Q: The target is a bacterial polymerase nucleotidyl transferase domain-containing protein: MLDLRPKDLTLLHDLIARHLPPAVAVWAYGSRVNGDAHDGSDLDVVLRGPDLQALPTGVASRFREALTDSNLPIFVDVHDWALLPASFHPRILTRYEVVRPGLAEAVAA

The starting binder is a nanobody: ELQLVESGGGLVQAGGSLTVSCAASGRISSIDAMAWSRQAPGKERELVAGINRGDFTKYADTVKGRFTISRDNAKNTLYLQMNSLKPEDTAMYYCAALLLENVVSYKWSLYWGQGTQVTVSG

The predicted pose of the binder on its target:
Amino acid sequence: MLDLRPKDLTLLHDLIARHLPPAVAVWAYGSRVNGDAHDGSDLDVVLRGPDLQALPTGVASRFREALTDSNLPIFVDVHDWALLPASFHPRILTRYEVVRPGLAEAVAA
Amino acid sequence: ELQLVESGGGLVQAGGSLTVSCAASGRISSIDAMAWSRQAPGKERELVAGINRGDFTKYADTVKGRFTISRDNAKNTLYLQMNSLKPEDTAMYYCAALLLENVVSYKWSLYWGQGTQVTVSG
Repeated sequence: MLDLRPKDLTLLHDLIARHLPPAVAVWAYGSRVNGDAHDGSDLDVVLRGPDLQALPTGVASRFREALTDSNLPIFVDVHDWALLPASFHPRILTRYEVVRPGLAEAVAA
Repeated sequence: ELQLVESGGGLVQAGGSLTVSCAASGRISSIDAMAWSRQAPGKERELVAGINRGDFTKYADTVKGRFTISRDNAKNTLYLQMNSLKPEDTAMYYCAALLLENVVSYKWSLYWGQGTQVTVSG
């Protein structure tokens, strides 16, 4: 389970819905998923674009800006799956939470 | 709860244009994103276009430049304007809506309309 207060989860989902293209899946990983989080822990998020290709320029940065400008009280560390070193992918795949599925993935299921 | 009703399908000659519509009613305030998908005979359903609450869009490569997704929030209606239609665009077109049912449990639900048939001849 993602270790966040319900009101912070609600705000996060609203920010995702308003600021990320519907094809982009949002996964959480790291301490807030592993049970190792503290009140000050960052939220680690990875964005997964269609066919796991890199997101268009500006998508991730505009989302980071929206998070920063919001009332969300924690730092959200946002990465693009395609831009991470391939060696990092198995570490995320070991334990993650799907915060929002990609619309194409949801449609295909 | 949430209901989606498509309309506007029909028979169109290749090179022609058509707009399909999807009227949403019920729990519309919970919608995270809406989409058009399509399914041709013998093929899997595929995403055609999607739009979120912030008006960010995504199009399948096969329809980019020809199709435009939009919505009218006052009428709770999703549109797909289809231009330069090809026989390959022949399919049942479905409206879909992605809802977050429970934020704590991450319960996502995908609601579907009944579909509207688009047939492109020639």

A: Every structure and outcome here is a computational prediction, not a measurement.

Q: Numbering sequentially along each chain, the first candidate is G50→R/K58→I, in the binder's CDR2. G50 grazes target P22 and L103, and K58 rests on target A23. Is this expected to enhance or reduce affinity?

A: It is expected to reduce it, so the start remains the working design. No reliable pose emerges. Arginine may be too bulky here, but neither swap is tested alone.

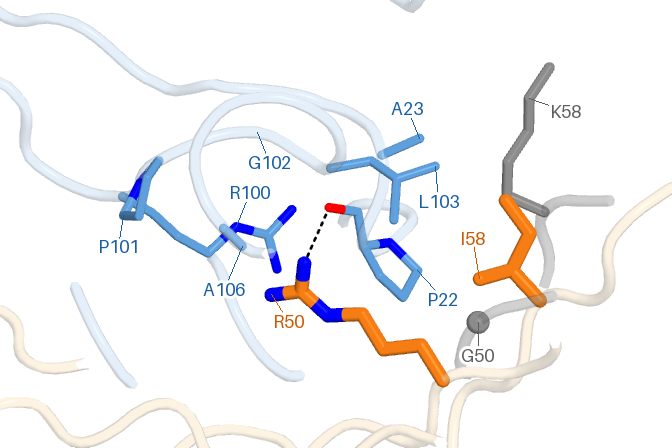
G50→R/K58→I near target P22, A23 and L103, with old side chains gray, new ones orange and target residues blue. Dashes in these pictures mark polar contacts in a single prediction; the discussion ignores those that don't recur across predictions.

Q: Binder F56 lies along target R18 through P21, and L110 in CDR3 meets target V107. If we make F56→T/L110→M, do we lose affinity?

A: Yes, predicted affinity falls, and the binder's placement is uncertain. Threonine may cover that stretch less well than a ring, though methionine could also be responsible.

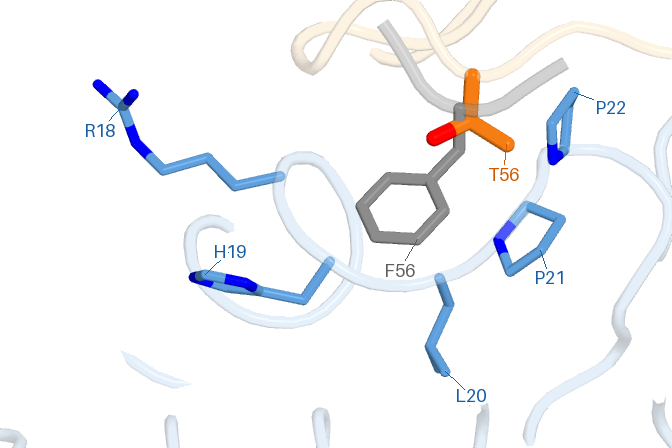
F56→T beside target R18, H19, L20 and P21.

Q: Binder W108 lies against target V99, R100 and P101, hydrogen-bonding to the V99 backbone. Is W108→S an upgrade or a downgrade?

A: A predicted downgrade, with no dependable structure to inspect. Serine is probably too small to replace the ring's packing.

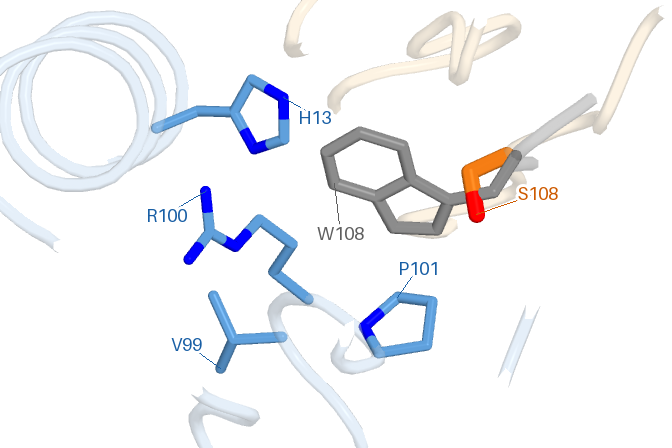
W108→S among target H13, V99, R100 and P101.

Q: Binder L98, in CDR3, touches target L103. How would you categorise L98→I?

A: As affinity-reducing, by prediction. The binding geometry is unresolved, but isoleucine branches closer to the backbone, so shape may matter here.

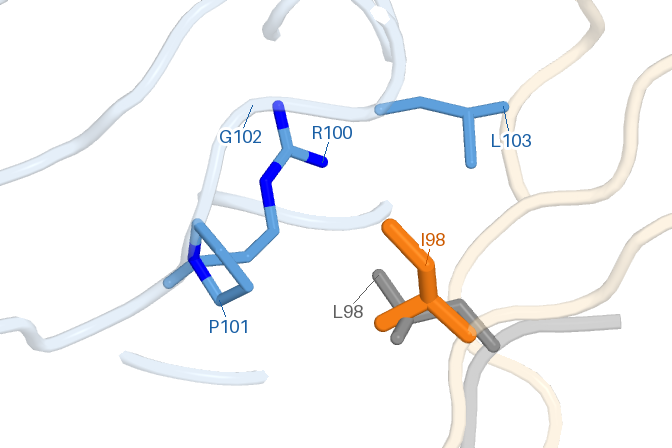
L98→I near target R100, P101 and L103.

Q: Back to binder W108, on target V99 through P101. True or false: W108→Y would boost affinity.

A: True, predicted affinity rises sharply, and this becomes the working design. Tyrosine keeps target R100 and P101, gives up V99, and both touches and hydrogen-bonds to H13. Binder Y106 also leaves target L9 for E97 and V99. A ring tipped with a hydroxyl seems to suit this site, supplying both packing and a partner for the histidine.

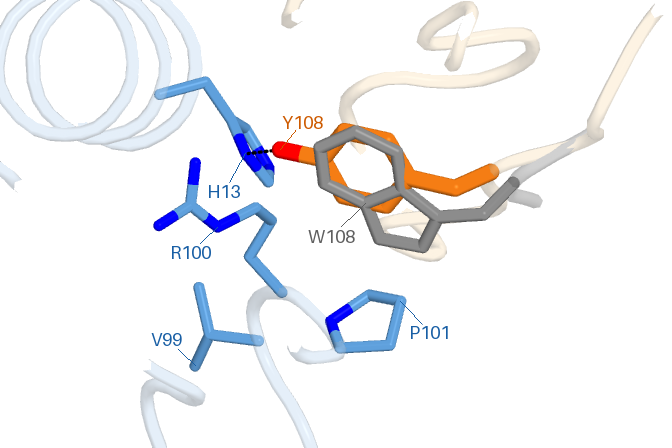
W108→Y with target H13, V99, R100 and P101.

Q: Binder D32, in CDR1, touches target A17 and forms a salt bridge with R100. Binder Y106 hydrogen-bonds to target E97 and the L2 backbone, and touches V99. Should D32→S/Y106→S raise or lower affinity?

A: It is expected to raise it greatly, and both swaps carry forward. S32 only skims its old partners, while S106 keeps target V99 and hydrogen-bonds to H13. Binder L98 gains target R100. The new bond to histidine may help, as may removing the acid, but the credit cannot be divided.

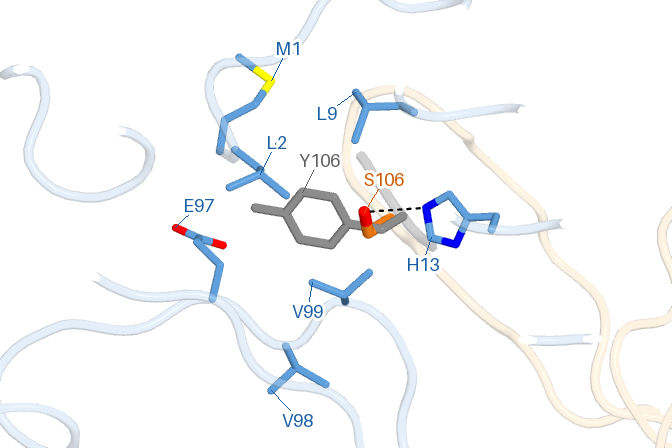
Y106→S near target L2, H13, E97 and V99.

Q: Binder L98 now rests on target R100, and Y108 on target H13, R100 and P101. Does L98→Y/Y108→E cost us affinity?

A: Yes, predicted affinity falls steeply, and no pose is trustworthy. Losing the ring at 108 and crowding position 98 are both plausible causes.

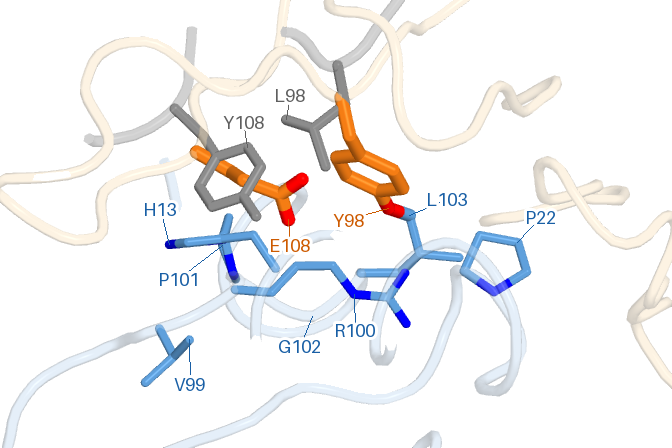
L98→Y/Y108→E around target H13, R100, P101 and L103.

Q: Binder S32 has only glancing contact with target A17 and R100. Is S32→E a step up or down?

A: A step down in predicted binding. Glutamate leans on target A17 without forming a salt bridge to R100. Binder R53 loses its packing against target R18, and binder L98 loses target R100, suggesting that the longer acid unsettles its neighbours.

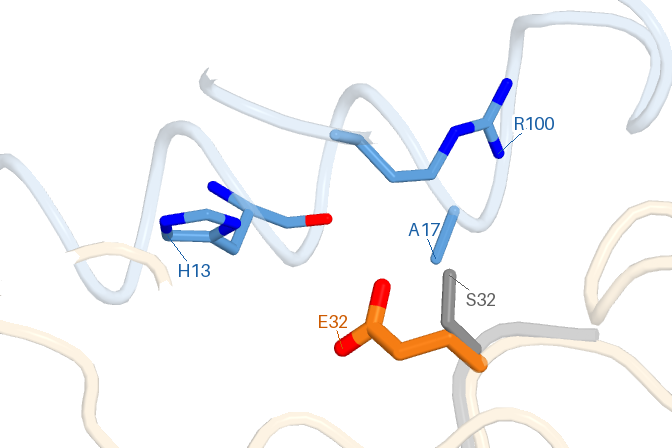
S32→E beside target H13, A17 and R100.

Q: Binder I51 brushes target P22, and L98 sits against target R100. Which category does I51→L/L98→I fall into?

A: Strongly affinity-reducing, as modelled. L51 stays marginal, while I98 trades target R100 for L103 and A106, and binder L110 slips from target V107 to A106. Since L98→I also fares poorly alone, it is the likelier cause.

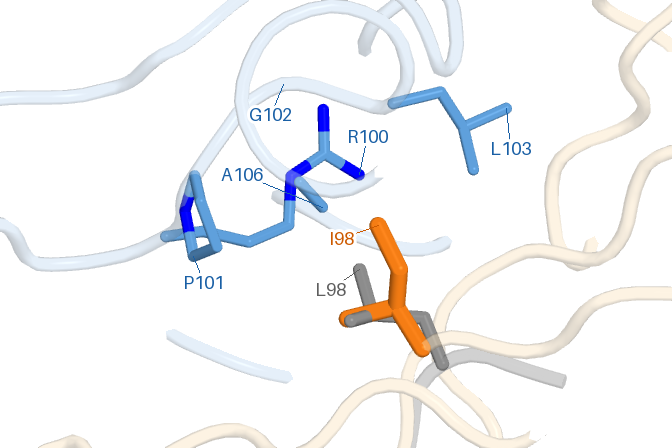
L98→I with target R100, L103 and A106.

Q: Binder R53 shares a backbone hydrogen bond with target A17 and lies against the like-charged R18. Binder S106 contacts target H13 and V99. True or false: R53→W/S106→Y would strengthen binding.

A: False; predicted affinity drops a long way. W53 keeps the backbone bond and packing. Y106 returns to target L2 and E97 but lacks the H13 bond, and binder N52 stops packing against target A17. Removing the charge repulsion is apparently not enough to offset the rest, although neither swap is isolated.

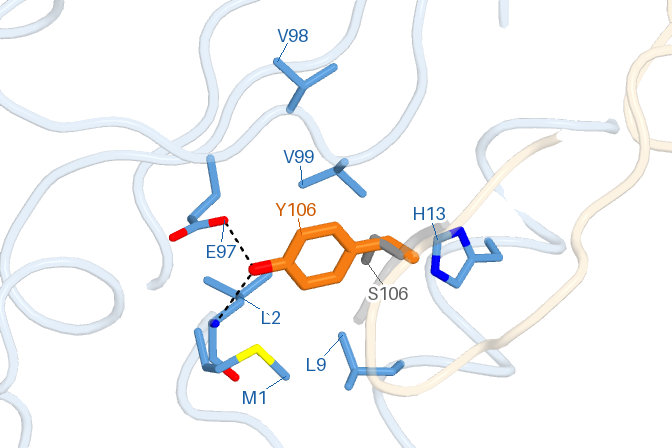
S106→Y near target L2, H13, E97 and V99.

Q: Binder S32 skims target A17 and R100, and G54 skims target A17 and R18. Is S32→T/G54→F expected to enhance or reduce affinity?

A: The expectation is a large reduction. T32 holds no consistent contact, and F54 settles on target A17 and R18. Binder N52 and R53 lose their hydrogen bonds to the target backbone at L20 and A17, respectively. The added bulk may pry CDR2 out of position.

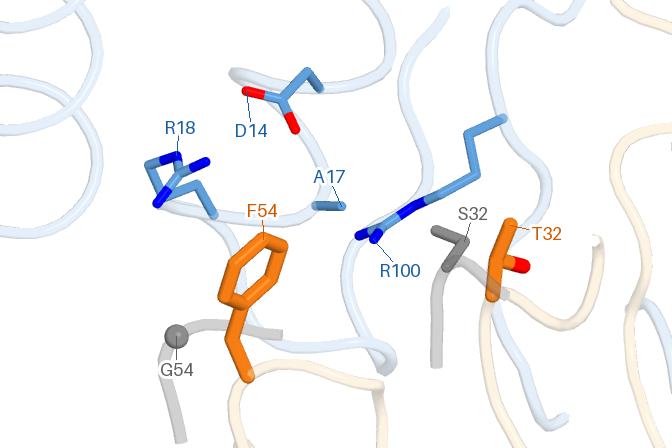
S32→T/G54→F beside target A17, R18 and R100.

Q: Binder L98 touches target R100, and Y108 hydrogen-bonds to target H13. If we make L98→Y/Y108→F, do we lose affinity?

A: Yes, the computed loss is large. Y98 reaches target P101, L103 and A106, bonding to the P101 backbone. F108 keeps the ring's packing but cannot make the H13 bond. That fits a role for the hydroxyl, though the larger residue at 98 may also hurt.

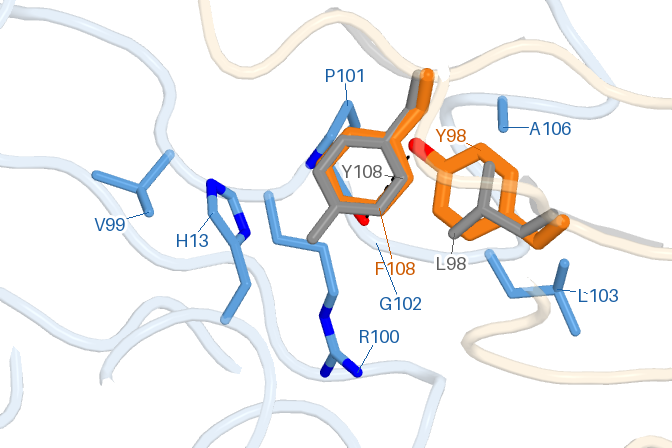
L98→Y/Y108→F among target H13, R100, P101, L103 and A106.

Q: Consider Y108→W alone, replacing the tyrosine on target H13, R100 and P101. Upgrade or downgrade?

A: A major predicted downgrade. Tryptophan touches all of those and regains the target V99 backbone bond, yet loses the bond to H13. Which hydrogen bond forms seems to matter more than how widely the ring packs.

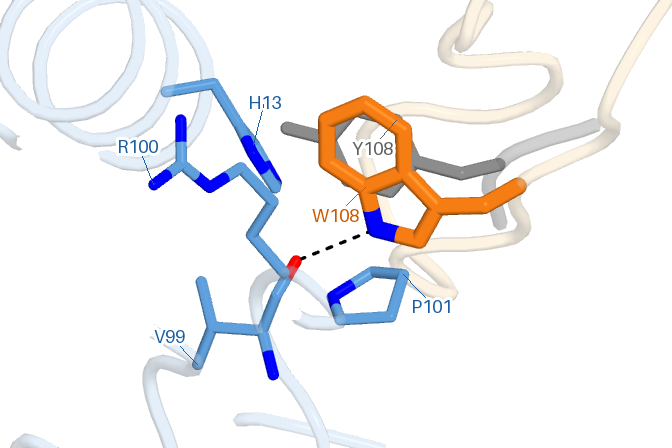
Y108→W against target H13, V99, R100 and P101.

Q: Binder A33 scarcely reaches target P22, and L110 rests on target V107. How do you classify A33→I/L110→I?

A: As affinity-enhancing in the prediction, making it the new working design. I33 spans target P22, R100 and L103, while I110 keeps target V107. Binder L98 gains target A106, and binder L47 loses target A104. Filling spare room at 33 is a plausible reason, though the swaps come together.

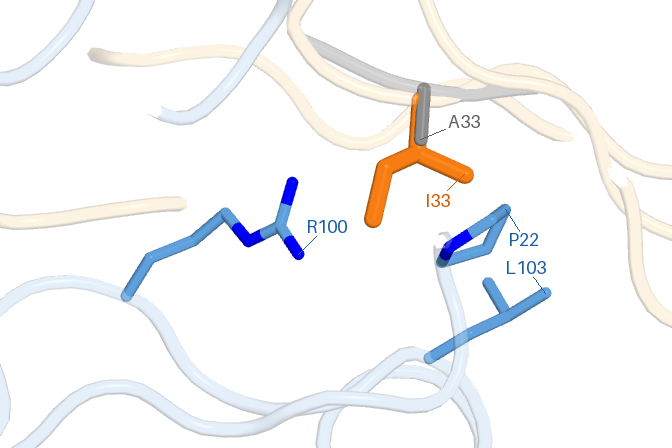
A33→I with target P22, R100 and L103.

Q: Binder F56 now covers target H19 and P21. True or false: F56→N would boost affinity.

A: False; predicted affinity stays about level, and the working design keeps F56. N56 retains only target P21, and binder N52 loses its bond to the target A17 backbone. The ring appears dispensable in this setting.

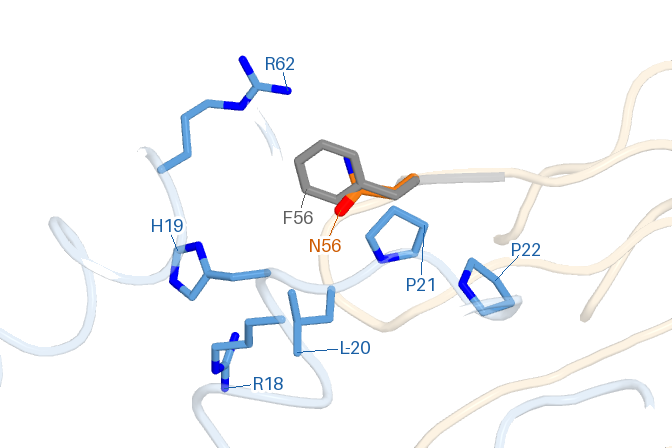
F56→N near target H19, L20 and P21.

Q: Binder L100 leans on target H13. Is L100→S expected to help or hurt binding?

A: It is expected to hurt. Serine still touches H13, and binder S106 gains a bond to target E97. However, binder K58, V103 and V104 lose target A23, T10 and P6, respectively. Leucine's bulk may help keep CDR3 seated.

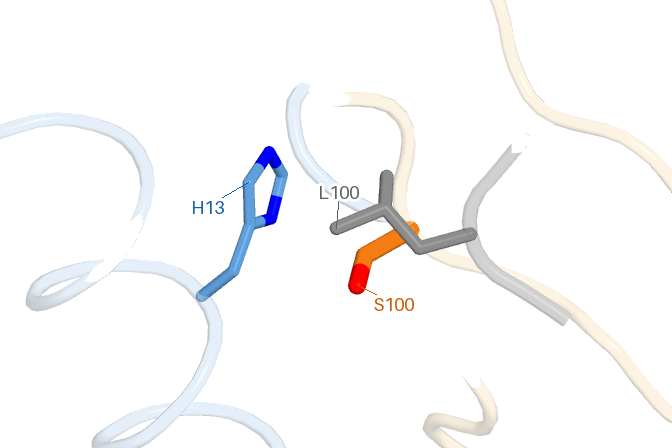
L100→S beside target H13.

Q: Binder I33 contacts target P22, R100 and L103, and Y108 contacts target H13, R100 and P101. Do we give up affinity with I33→V/Y108→D?

A: Yes, a great deal, by prediction. V33 keeps the same partners, but D108 finds no lasting ones. Binder V103 and V104 lose target L9, T10 and P6, and gains such as a salt bridge from binder R53 to target D14 do not compensate. Losing the tyrosine is the likelier explanation.

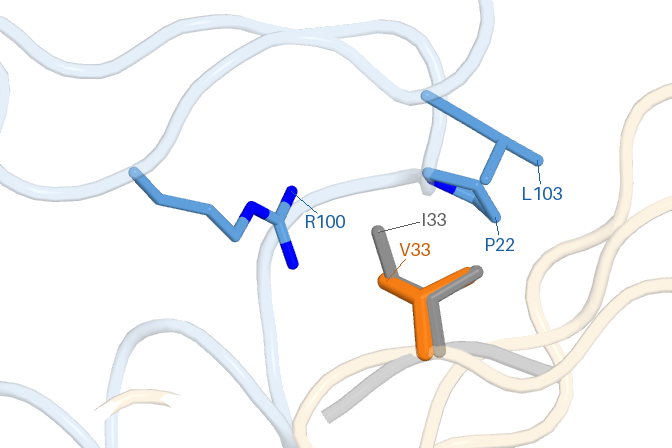
I33→V among target P22, R100 and L103.

Q: Binder T57 grazes target P22, and I110 sits on target V107. Is T57→I/I110→Y an upgrade or a downgrade?

A: A modelled downgrade. I57 remains peripheral, while Y110 shifts to target A106, which binder L98 loses. Binder W112 gains target A109, but binder N52 loses target P22. Tyrosine may be too large here, though either swap could contribute.

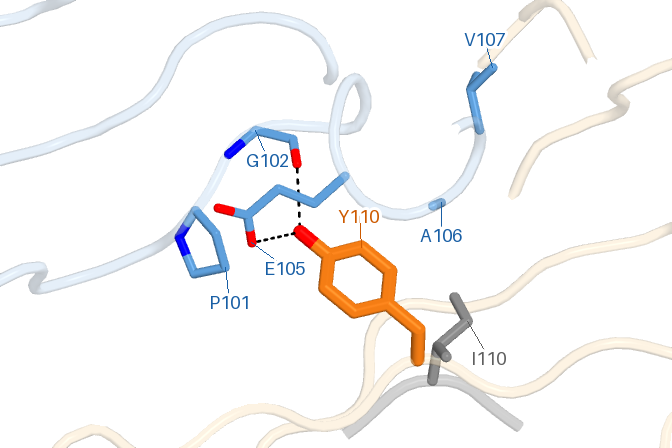
I110→Y near target P101, A106 and V107.

Q: Which design comes out best overall?

A: The one carrying D32→S/A33→I/Y106→S/W108→Y/L110→I. It has a confidently modelled interface and is predicted to bind far better than the start: ELQLVESGGGLVQAGGSLTVSCAASGRISSISIMAWSRQAPGKERELVAGINRGDFTKYADTVKGRFTISRDNAKNTLYLQMNSLKPEDTAMYYCAALLLENVVSSKYSIYWGQGTQVTVSG

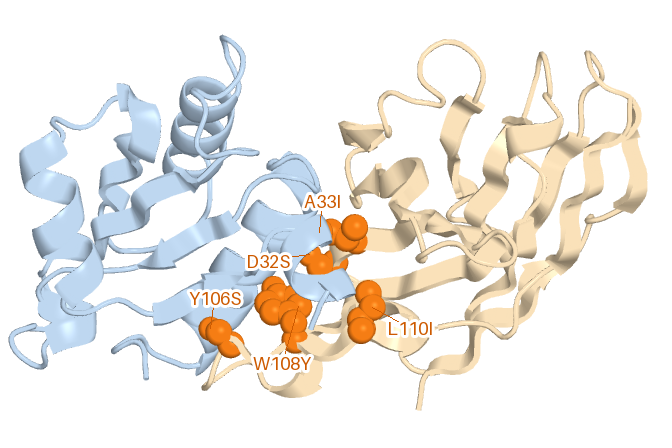
The final complex, with the target pale blue, the binder pale orange and side chains that differ from the start as orange spheres.

Q: What does this target want from a binder?

A: The predictions favor a CDR3 built around target H13. The clearest preference is binder Y108, which hydrogen-bonds to that histidine while lying against target R100 and P101. Binder S106 also bonds to the histidine and L100 leans on it, while V103 and V104 cover the helix at target P6, L9 and T10.

They also favor aliphatic side chains of moderate size: binder I33 between target P22 and L103, L98 against target R100, P101 and A106, and I110 on target V107. Small, polar binder S32 hydrogen-bonds to target R100 in the final model. In CDR2, N52 and R53 hold the target backbone around A17 and L20, while position 56 tolerates asparagine.

The predictions disfavor tryptophan or serine at binder position 108, isoleucine at 98, serine at 100 and glutamate at 32. Acids at 108 and bulky replacements at 50, 54, 98, 106 or 110 also look unfavorable, though that evidence comes only from paired swaps.